User: What surface does this nanobody cover on its target, a DUF4258 domain-containing protein from unclassified Euryarchaeota?

Target: MIIYKDLKKLKEDVTKLIQDSQYIIQWHHIKPLHPEIEKIDVISTLLYGKYAVDKHVEWRYLSWSKLTLRKKLVRVVFEVRKNNGKKIIVVTAFEEE

Starting nanobody: EVQLVESGGGLVQPGGSLRLSCTASGMTSDSSRMGWYRQAPGNQRELAATIFNTGIPFYADSVKGRFTISRDKNTVYLQMNSLKPEDTAVYYCHLLEVIDEFSADQYWGQGTQVTVSS

Here is the predicted structure of the unmutated complex.
């Protein structure tokens, strides 16, 4: 697990990792509970969303935006793991009311 | 007063190629994505390809490897190779212009018919 002290640096790294296709979205968790979430929603939120650190898990991050065609708030929960290079692991994603 | 000017399209045989272009004028934000959604008769409009201002492309699985999207500032190009009858649709240029994390404006072109028929 990589811990970021600067969310601006985190967002820069996330952008590079997406560009290099270094990410995994855990669809087996997301789709049964949140079938409305599409890959483009996740990527758009990671690229343009607001970032925060999870309140309880210091190596877990939140990003959220309201940029879908449905105009719904999307929240993405993710980590950056180092295992033969850095990768984004999208733990879950969902729409909020 | 964003305006989208589309060009390209037409009739082609299976295995053929077409190139679409779309130019946006009047944009006010540096953060955006541009691309194409397509709609076949009786179907919902679906994303075919889009490209972010960062240069990061995104493709639907059904077109990956056959379509290539590229972008030069406010103009986007879609190179469509190895076309199949299932690619027959109206292709709509789409611009999503990001205002902030919680607000975006969306714009649609009038649509361009692509027909793949033997």
């Amino acid at each position: 697990m990589i811990i970021y002290k600067d969310l601006k640096k985190l967002k820069e790294d996330v952008t590079k990792l997406i560009q290099d296709s270094q990410y995994i979205i855990q669809w087996h968790h997301i789709k049964p509970l949140h079938p409305e979430i599409e890959k483009i929603d996740v990527i758009s939120t990671l690229l343009y969303g607001k970032y925060a650190v999870d309140k309880h898990v210091e190596w877990r991050y939140l990003s959220w935006s309201k940029l879908t065609l449905r105009k719904k708030l999307v929240r993405v929960v993710f980590e950056v793991r180092k295992n033969n290079g850095k990768k984004i692991i999208v733990v879950t994603a969902f729409e909020e009311e | 007063e964003v305006q989208l000017v589309e060009s390209g399209g037409g009739l082609v045989q299976p295995g053929g190629s077409l190139r679409l272009s779309c130019t946006a004028s009047g944009m006010t934000s540096d953060s955006s994505r541009m691309g194409w959604y397509r709609q076949a008769p009786g179907n919902q409009r679906e994303l075919a390809a889009t490209i972010f201002n960062t240069g990061i492309p995104f493709y639907a699985d059904s077109v990956k490897g056959r379509f290539t999207i590229s972008r030069d500032k406010n103009t986007v190009y879609l190179q469509m190779n190895s076309l199949k009858p299932e690619d027959t649709a109206v292709y709509y240029c789409h611009l999503l212009e990001v205002i902030d994390e919680f607000s975006a404006d969306q714009y649609w072109g009038q649509g361009t018919q692509v027909t793949v028929s033997s």

Expert: It covers a largely hydrophobic helical patch, including target Ile40, Ile43, Leu47 and Tyr48, and a neighboring strand and loop from Trp64 to Leu69. Numbering is sequential along each chain, with no antibody scheme. All structures and binding effects here are computed, and none has been tested experimentally.

User: In the binder's CDR2 loop, Ile56 rests against target Ile18, Gln19 and Leu47. Would changing isoleucine 56 to valine hurt its grip?

Expert: No, predicted binding holds steady. Valine loses target Leu47 but keeps the other two, so that extra reach seems dispensable. The starting sequence remains the best design so far.

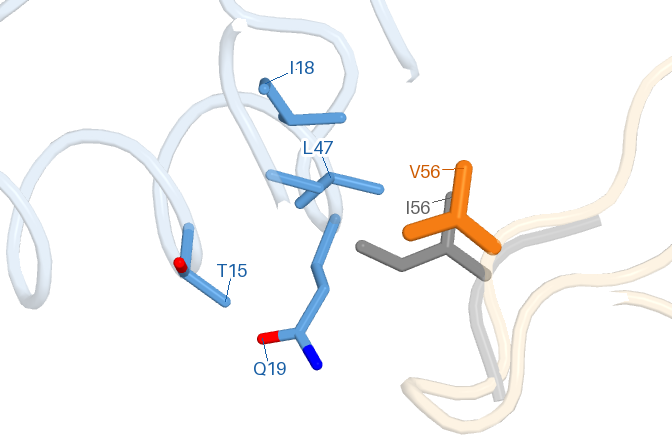
Isoleucine 56 to valine near target Ile18, Gln19 and Leu47, with the old side chain gray, the new one orange and target residues blue. Throughout, dashed lines are the polar contacts of just the one model drawn; the text follows the consensus of the predictions, so the two can differ.

User: Binder Arg33, in CDR1, grazes target Ile40 and Ser44, while Phe52, in CDR2, lies against both, plus Ile43, Leu47 and Tyr48. Do arginine 33 to leucine and phenylalanine 52 to asparagine affect binding at all?

Expert: Yes, they greatly weaken predicted binding and are dropped. No reliable pose emerges. Replacing an aromatic ring on a hydrophobic patch with a polar amide is a plausible cause, though either change could contribute.

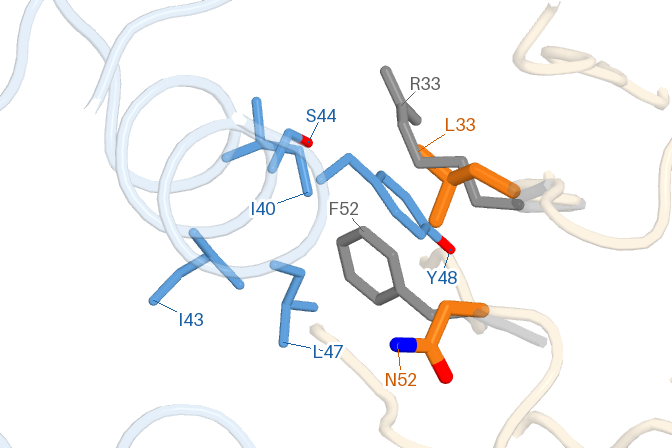
Arginine 33 to leucine and phenylalanine 52 to asparagine, overlaid on the earlier pose beside target Ile40, Ser44 and Tyr48.

User: Binder Asn53 hydrogen-bonds to target Tyr48, and Leu96, in CDR3, brushes target Leu67. Do asparagine 53 to lysine and leucine 96 to tyrosine undermine what already works?

Expert: Yes, severely in the predictions, so neither stays. The binder's placement becomes uncertain. Both new side chains are larger and may crowd the interface.

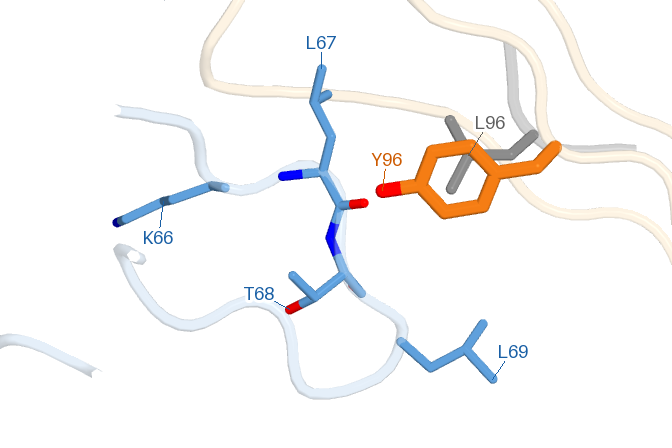
Leucine 96 to tyrosine near target Lys66, Leu67, Thr68 and Leu69.

User: Binder Ser103 lightly touches target Lys66 and Leu67, as Arg33 does Ile40 and Ser44. Tighter or looser after arginine 33 to lysine and serine 103 to threonine?

Expert: Much looser, as modeled, and both are discarded. Lys33 only grazes target Tyr48, and Thr103 only Leu67. Such faint contacts don't explain the loss, but keeping a positive charge at 33 isn't enough in this pair.

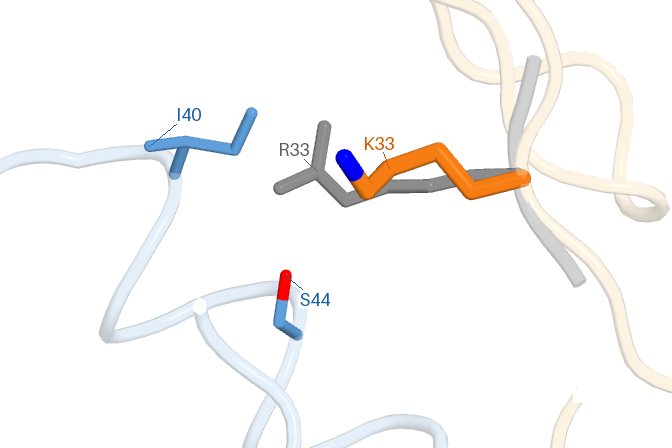
Arginine 33 to lysine near target Ile40 and Ser44.

User: Binder Thr54 skims target Thr15 and Gln19. Would threonine 54 to asparagine hurt its hold?

Expert: No, binding is expected to stay level, and threonine remains. Asn54 also brushes target Leu47, and binder Arg33 settles against target Ile40. This edge position seems to accept either polar residue.

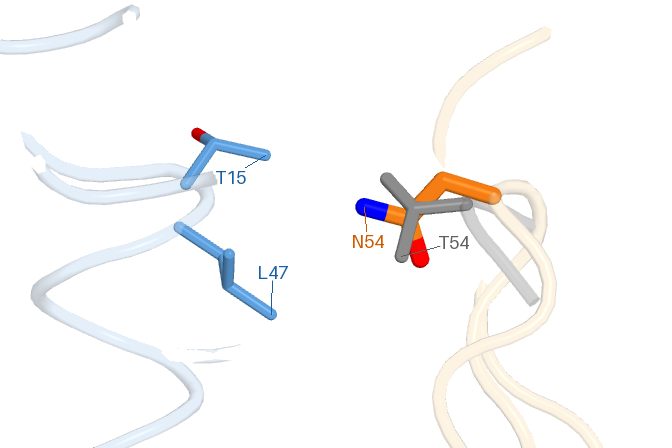
Threonine 54 to asparagine near target Thr15 and Leu47.

User: Binder Thr50 just reaches target Ile40, and Asn53 bonds to target Tyr48. Do threonine 50 to tyrosine and asparagine 53 to phenylalanine make any difference?

Expert: Yes, predicted binding falls sharply, and the pair is set aside. There is no dependable pose to inspect. Two new rings may not fit, and phenylalanine's side chain cannot supply the hydrogen bond.

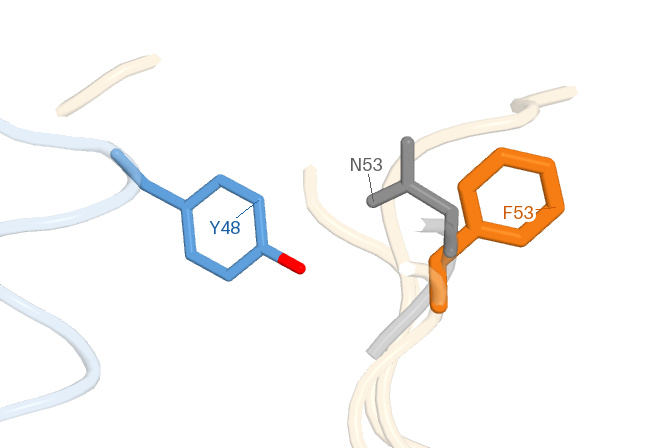
Asparagine 53 to phenylalanine beside target Tyr48.

User: In CDR3, binder Glu101 sits against target Gly49 and Lys50 and makes a backbone-to-backbone hydrogen bond with Lys66. Does glutamate 101 to proline undermine that?

Expert: No, it builds on it, improving predicted binding and giving the best design so far. Proline keeps all those contacts, and binder Arg33 now rests on target Ile40. The ring restricts the backbone, which probably holds the loop in a suitable shape.

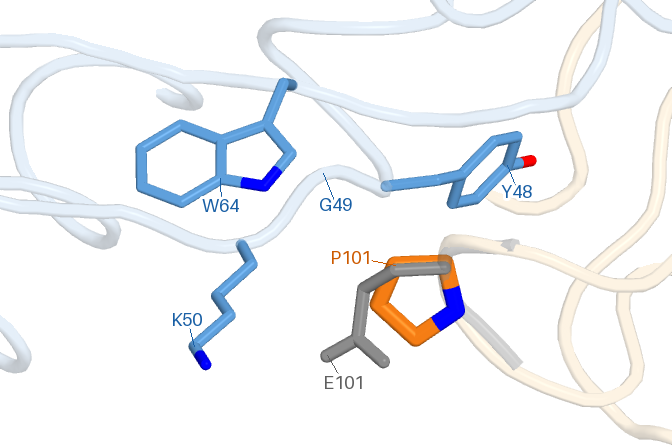
Glutamate 101 to proline near target Tyr48, Gly49, Lys50 and Trp64.

User: Binder Ser32 has a backbone hydrogen bond to target Tyr48, and Phe52 covers the helical patch. Tighter or looser with serine 32 to threonine and phenylalanine 52 to glycine?

Expert: Far looser by prediction, so both go. The candidate finds no convincing pose. Glycine would leave a gap over the patch, and both candidates lacking Phe52 fare this way, which suggests the ring is an anchor.

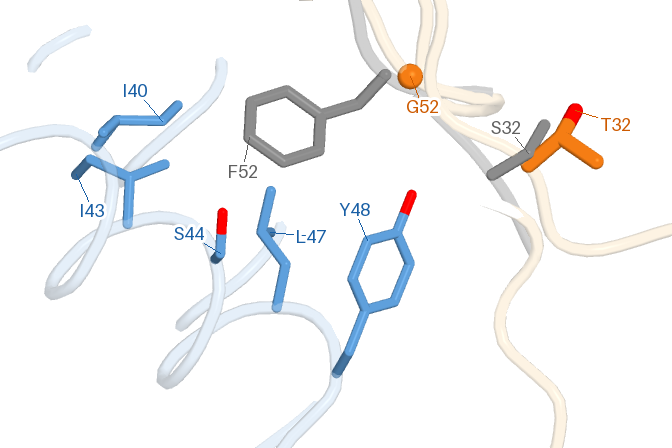
Serine 32 to threonine and phenylalanine 52 to glycine, overlaid on the earlier pose beside target Ile43, Leu47 and Tyr48.

User: Binder Ser32 and Asn53 both hydrogen-bond to target Tyr48. Would serine 32 to isoleucine and asparagine 53 to isoleucine hurt the grip?

Expert: Yes, they weaken modeled binding and aren't kept. Both isoleucines bond to Tyr48 through their backbones, and Ile53 also presses against it. Binder Arg33 and Gln106 gain hydrogen bonds, but Ser31 loses Tyr48. The missing polar side chain at 53 may outweigh the gains.

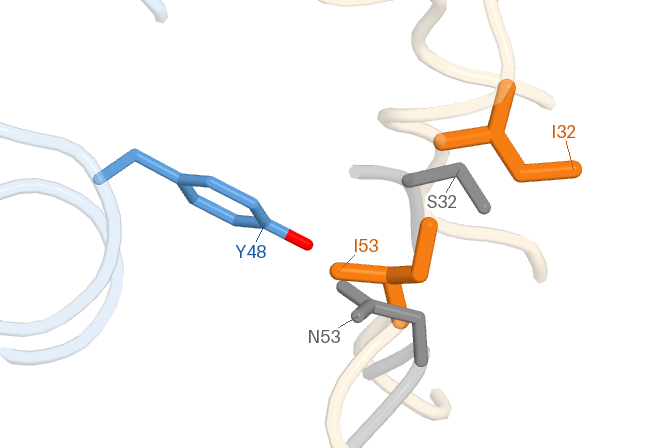
Serine 32 to isoleucine and asparagine 53 to isoleucine around target Tyr48.

User: Binder Phe58 leans on target Lys39 and Ile40. Does phenylalanine 58 to tyrosine do anything to binding?

Expert: Not really, it is predicted to be neutral, so phenylalanine stays. Tyrosine touches the same residues, and binder Thr54 gains a backbone hydrogen bond to target Gln19. The added hydroxyl appears to offer little.

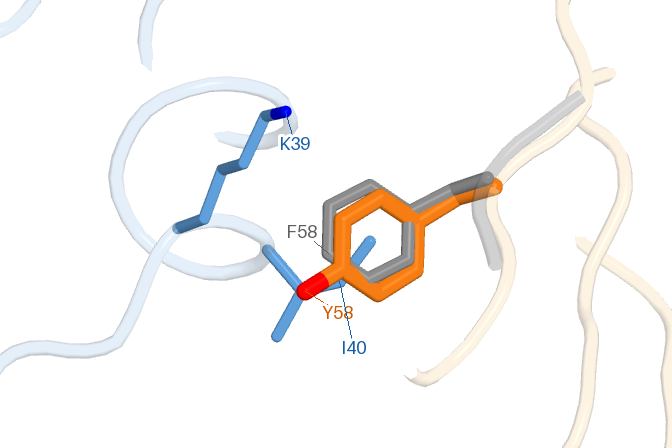
Phenylalanine 58 to tyrosine near target Lys39 and Ile40.

User: Binder Pro101 meets target Gly49 and Lys50 and bonds to the Lys66 backbone. Does proline 101 to valine undermine the best design so far?

Expert: Yes, computed binding weakens, and proline stays. Valine preserves those contacts, but neighboring binder Phe102 loses target Lys50 and Ser65. That fits the idea that proline shapes the loop and positions its neighbor.

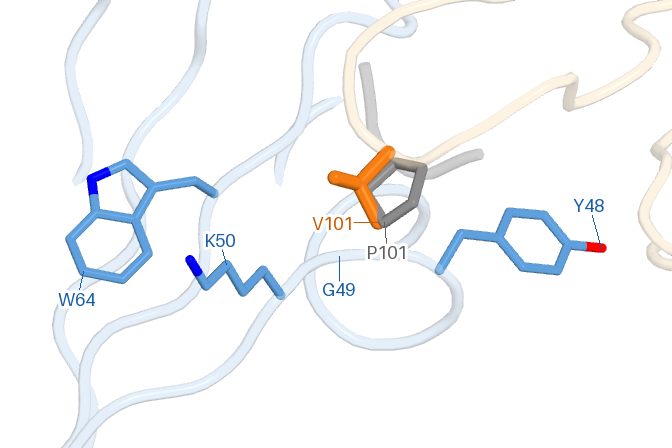
Proline 101 to valine near target Gly49, Lys50 and Trp64.

User: Binder Ser32 bonds to target Tyr48 through its backbone, while Ile99 has no lasting target contact. Tighter or looser after serine 32 to tryptophan and isoleucine 99 to leucine?

Expert: Tighter, the predictions say, making this the best design so far. Trp32 keeps the backbone bond, and Leu99 still has no lasting contact. Binder Arg33 gains a hydrogen bond to target Ser44, and binder Gln106 gains one to the target's Leu69 backbone. The benefit may come indirectly through loop shape, and neither change can be credited alone.

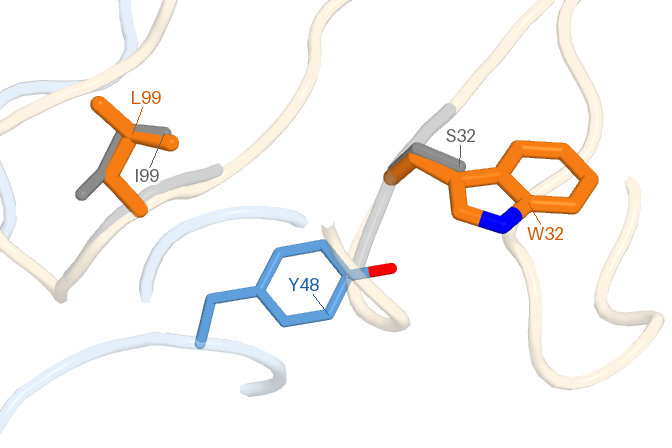
Serine 32 to tryptophan and isoleucine 99 to leucine, with target Tyr48.

User: Binder Phe58 now touches target Lys39, Ile40 and Ile43, and Val98 lies against target Tyr48 and Leu67. Would phenylalanine 58 to methionine and valine 98 to serine loosen the hold?

Expert: Yes, predicted binding drops, so neither carries forward. Met58 keeps its partners, but Ser98 loses Tyr48 and only brushes Leu67, while other contacts rearrange. A small polar residue probably suits that hydrophobic spot poorly, though methionine may share the blame.

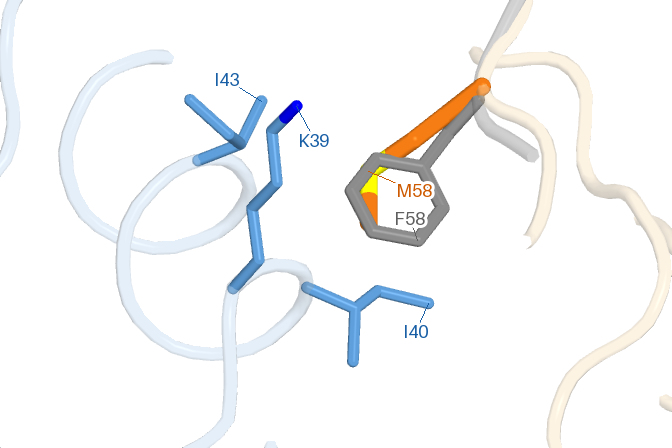
Phenylalanine 58 to methionine near target Lys39, Ile40 and Ile43.

User: Binder Arg33 rests on target Ile40 and bonds to Ser44. Binder Phe102 nestles among target Lys50, Trp64, Ser65, Lys66 and Leu73. Do arginine 33 to glutamine and phenylalanine 102 to tyrosine affect binding?

Expert: Yes, they are expected to weaken it greatly and are dropped. Gln33 keeps the Ser44 bond but loses Ile40, Tyr102 loses Ser65, and binder Gln106 loses its bond to target Leu69. Arginine's reach may matter, and the added hydroxyl may disturb the ring's fit.

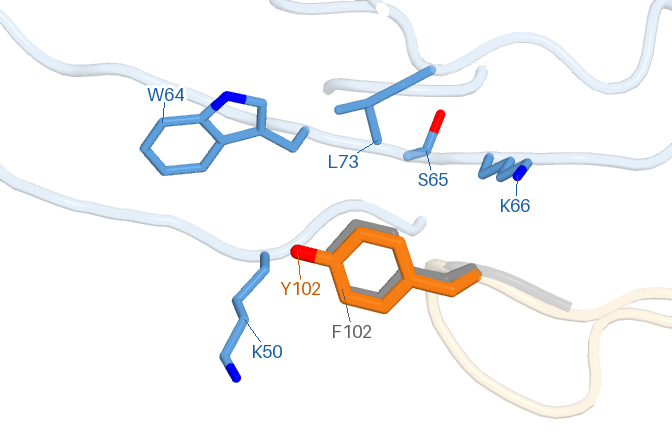
Phenylalanine 102 to tyrosine among target Lys50, Trp64, Ser65, Lys66 and Leu73.

User: Binder Pro101 and Phe102 together engage target Gly49, Lys50, Trp64 through Lys66, and Leu73. Do proline 101 to leucine and phenylalanine 102 to tyrosine undermine that?

Expert: Yes, modeled binding is weaker, so both are left behind. Leu101 has no stable contact, which removes the backbone bond to Lys66. Tyr102 gains a hydrogen bond to Trp64 but touches only that residue and Lys50. The loop seems to slip from its seat.

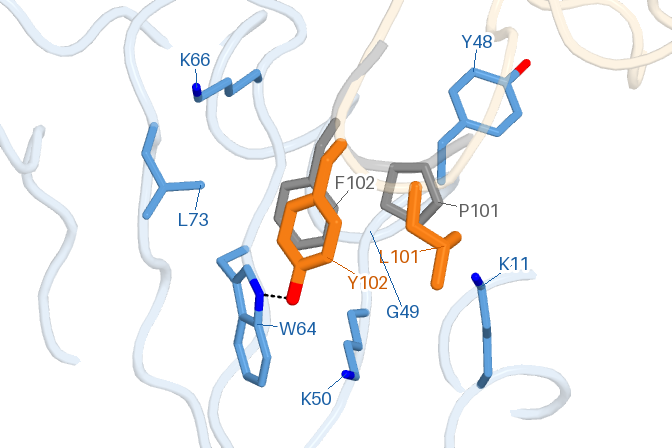
Proline 101 to leucine and phenylalanine 102 to tyrosine near target Lys50, Trp64 and Lys66.

User: Binder Asn53 bonds to target Tyr48, and Pro101 meets target Gly49, Lys50 and Lys66. Tighter or looser after asparagine 53 to leucine and proline 101 to isoleucine?

Expert: Much looser in the predictions, and neither is retained. No trustworthy pose remains. Giving up a polar side chain and a loop restraint together may unsettle both parts of the interface.

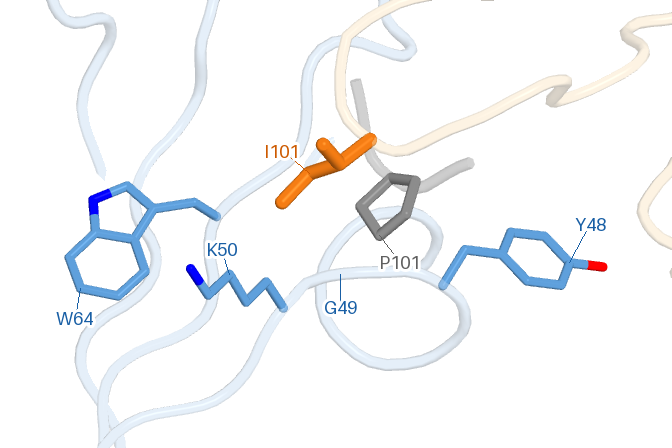
Proline 101 to isoleucine, overlaid on the earlier pose near target Gly49, Lys50 and Trp64.

User: Binder Pro57 has no persistent target contact, while Phe58 touches target Lys39, Ile40 and Ile43. Would proline 57 to lysine and phenylalanine 58 to isoleucine hurt the grip?

Expert: No, they improve predicted binding, giving the best design so far. Ile58 keeps the same partners, and Lys57 has no persistent contact either. Binder Thr50 now meets target Ile40, which Phe52 loses. Binder Arg33 bonds to the target's Leu67 backbone, and the binder's Thr54 backbone to target Gln19. CDR2 may settle more comfortably, through either change or both.

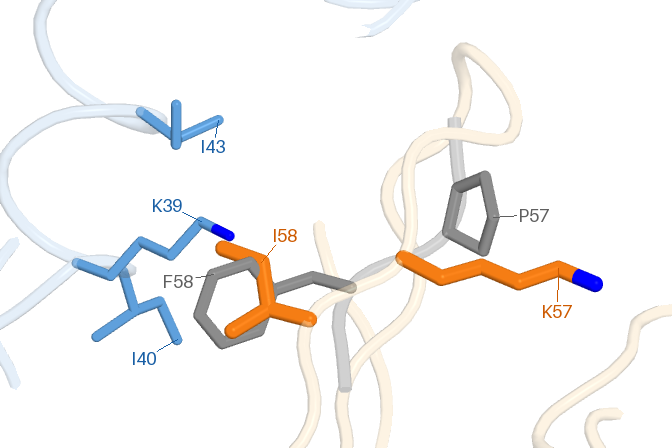
Proline 57 to lysine and phenylalanine 58 to isoleucine near target Lys39, Ile40 and Ile43.

User: Binder Ile56 contacts target Ile18, Gln19 and Leu47, and Val98 contacts target Tyr48 and Leu67. Do isoleucine 56 to tyrosine and valine 98 to phenylalanine do anything?

Expert: Yes, computed binding is far weaker, and both are discarded. Tyr56 trades target Leu47 for Ile43 and a hydrogen bond to Tyr23, while Phe98 keeps valine's partners. However, binder Trp32 loses its bond to target Tyr48, and Gln106 its bonds to the target's loop. The larger rings may push the binder out of position.

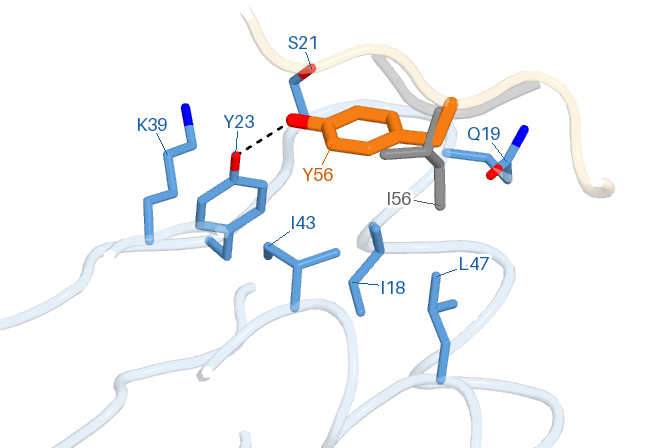
Isoleucine 56 to tyrosine near target Ile18, Gln19, Tyr23, Ile43 and Leu47.

User: Binder Asn53 hydrogen-bonds to target Tyr48. Does asparagine 53 to serine undermine the best design so far?

Expert: No, it keeps pace in predicted binding, and asparagine stays. Serine bonds to Tyr48 through both side chain and backbone, and binder Leu96 settles against target Leu67. A compact polar side chain seems sufficient here.

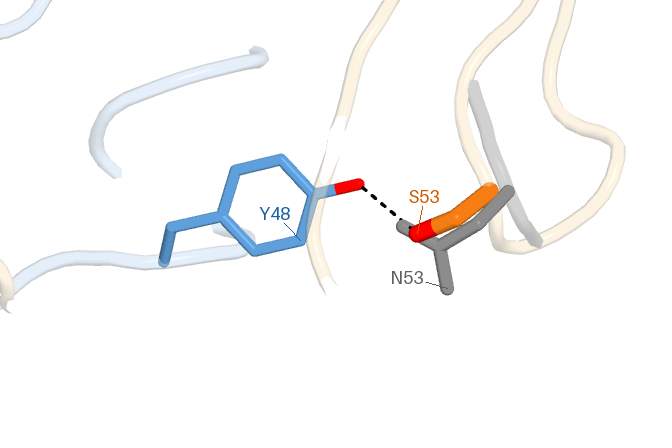
Asparagine 53 to serine beside target Tyr48.

User: Which design comes out best overall?

Expert: The one combining serine 32 to tryptophan, proline 57 to lysine, phenylalanine 58 to isoleucine, isoleucine 99 to leucine and glutamate 101 to proline. It is predicted to bind far better than the start, with a confidently modeled interface.

Final nanobody: EVQLVESGGGLVQPGGSLRLSCTASGMTSDSWRMGWYRQAPGNQRELAATIFNTGIKIYADSVKGRFTISRDKNTVYLQMNSLKPEDTAVYYCHLLEVLDPFSADQYWGQGTQVTVSS

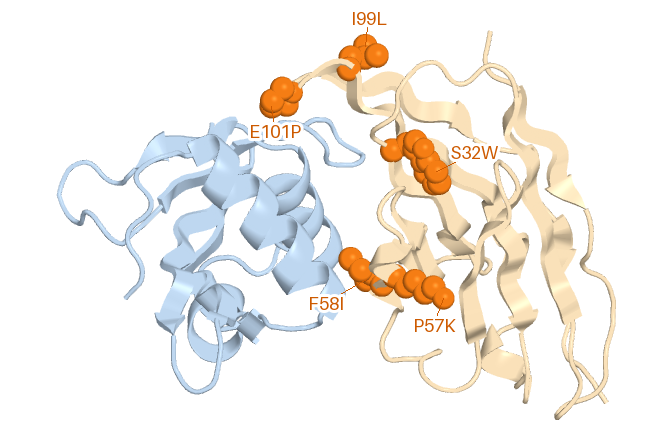
The final complex, with the target pale blue, the binder pale orange and side chains that differ from the start as orange spheres.

User: What does this target want from a binder?

Expert: On the helical patch, the predictions favor binder Phe52 as an aromatic anchor, flanked by isoleucine or valine at 56 and a hydrophobic residue at 58, where isoleucine paired with Lys57 does best. Target Tyr48 suits asparagine or serine at binder position 53, along with a backbone bond from 32, where tryptophan paired with Leu99 is favored. Binder Arg33 reaches from the helix to the target's loop, and Val98 bridges target Tyr48 and Leu67.

Along the strand, they favor binder Pro101 followed by Phe102 against target Trp64 and its neighbors. Binder Tyr37, Gln106 and Trp108 cover target Leu69, though no candidate tests them.

The predictions argue against replacing Arg33, Phe52, Pro101 or Phe102, putting long or hydrophobic side chains at 53, or adding rings at 50, 56, 96 or 98. Most of those warnings rest on paired changes, so individual blame is uncertain. Only the preference for proline at 101 is shown by single changes.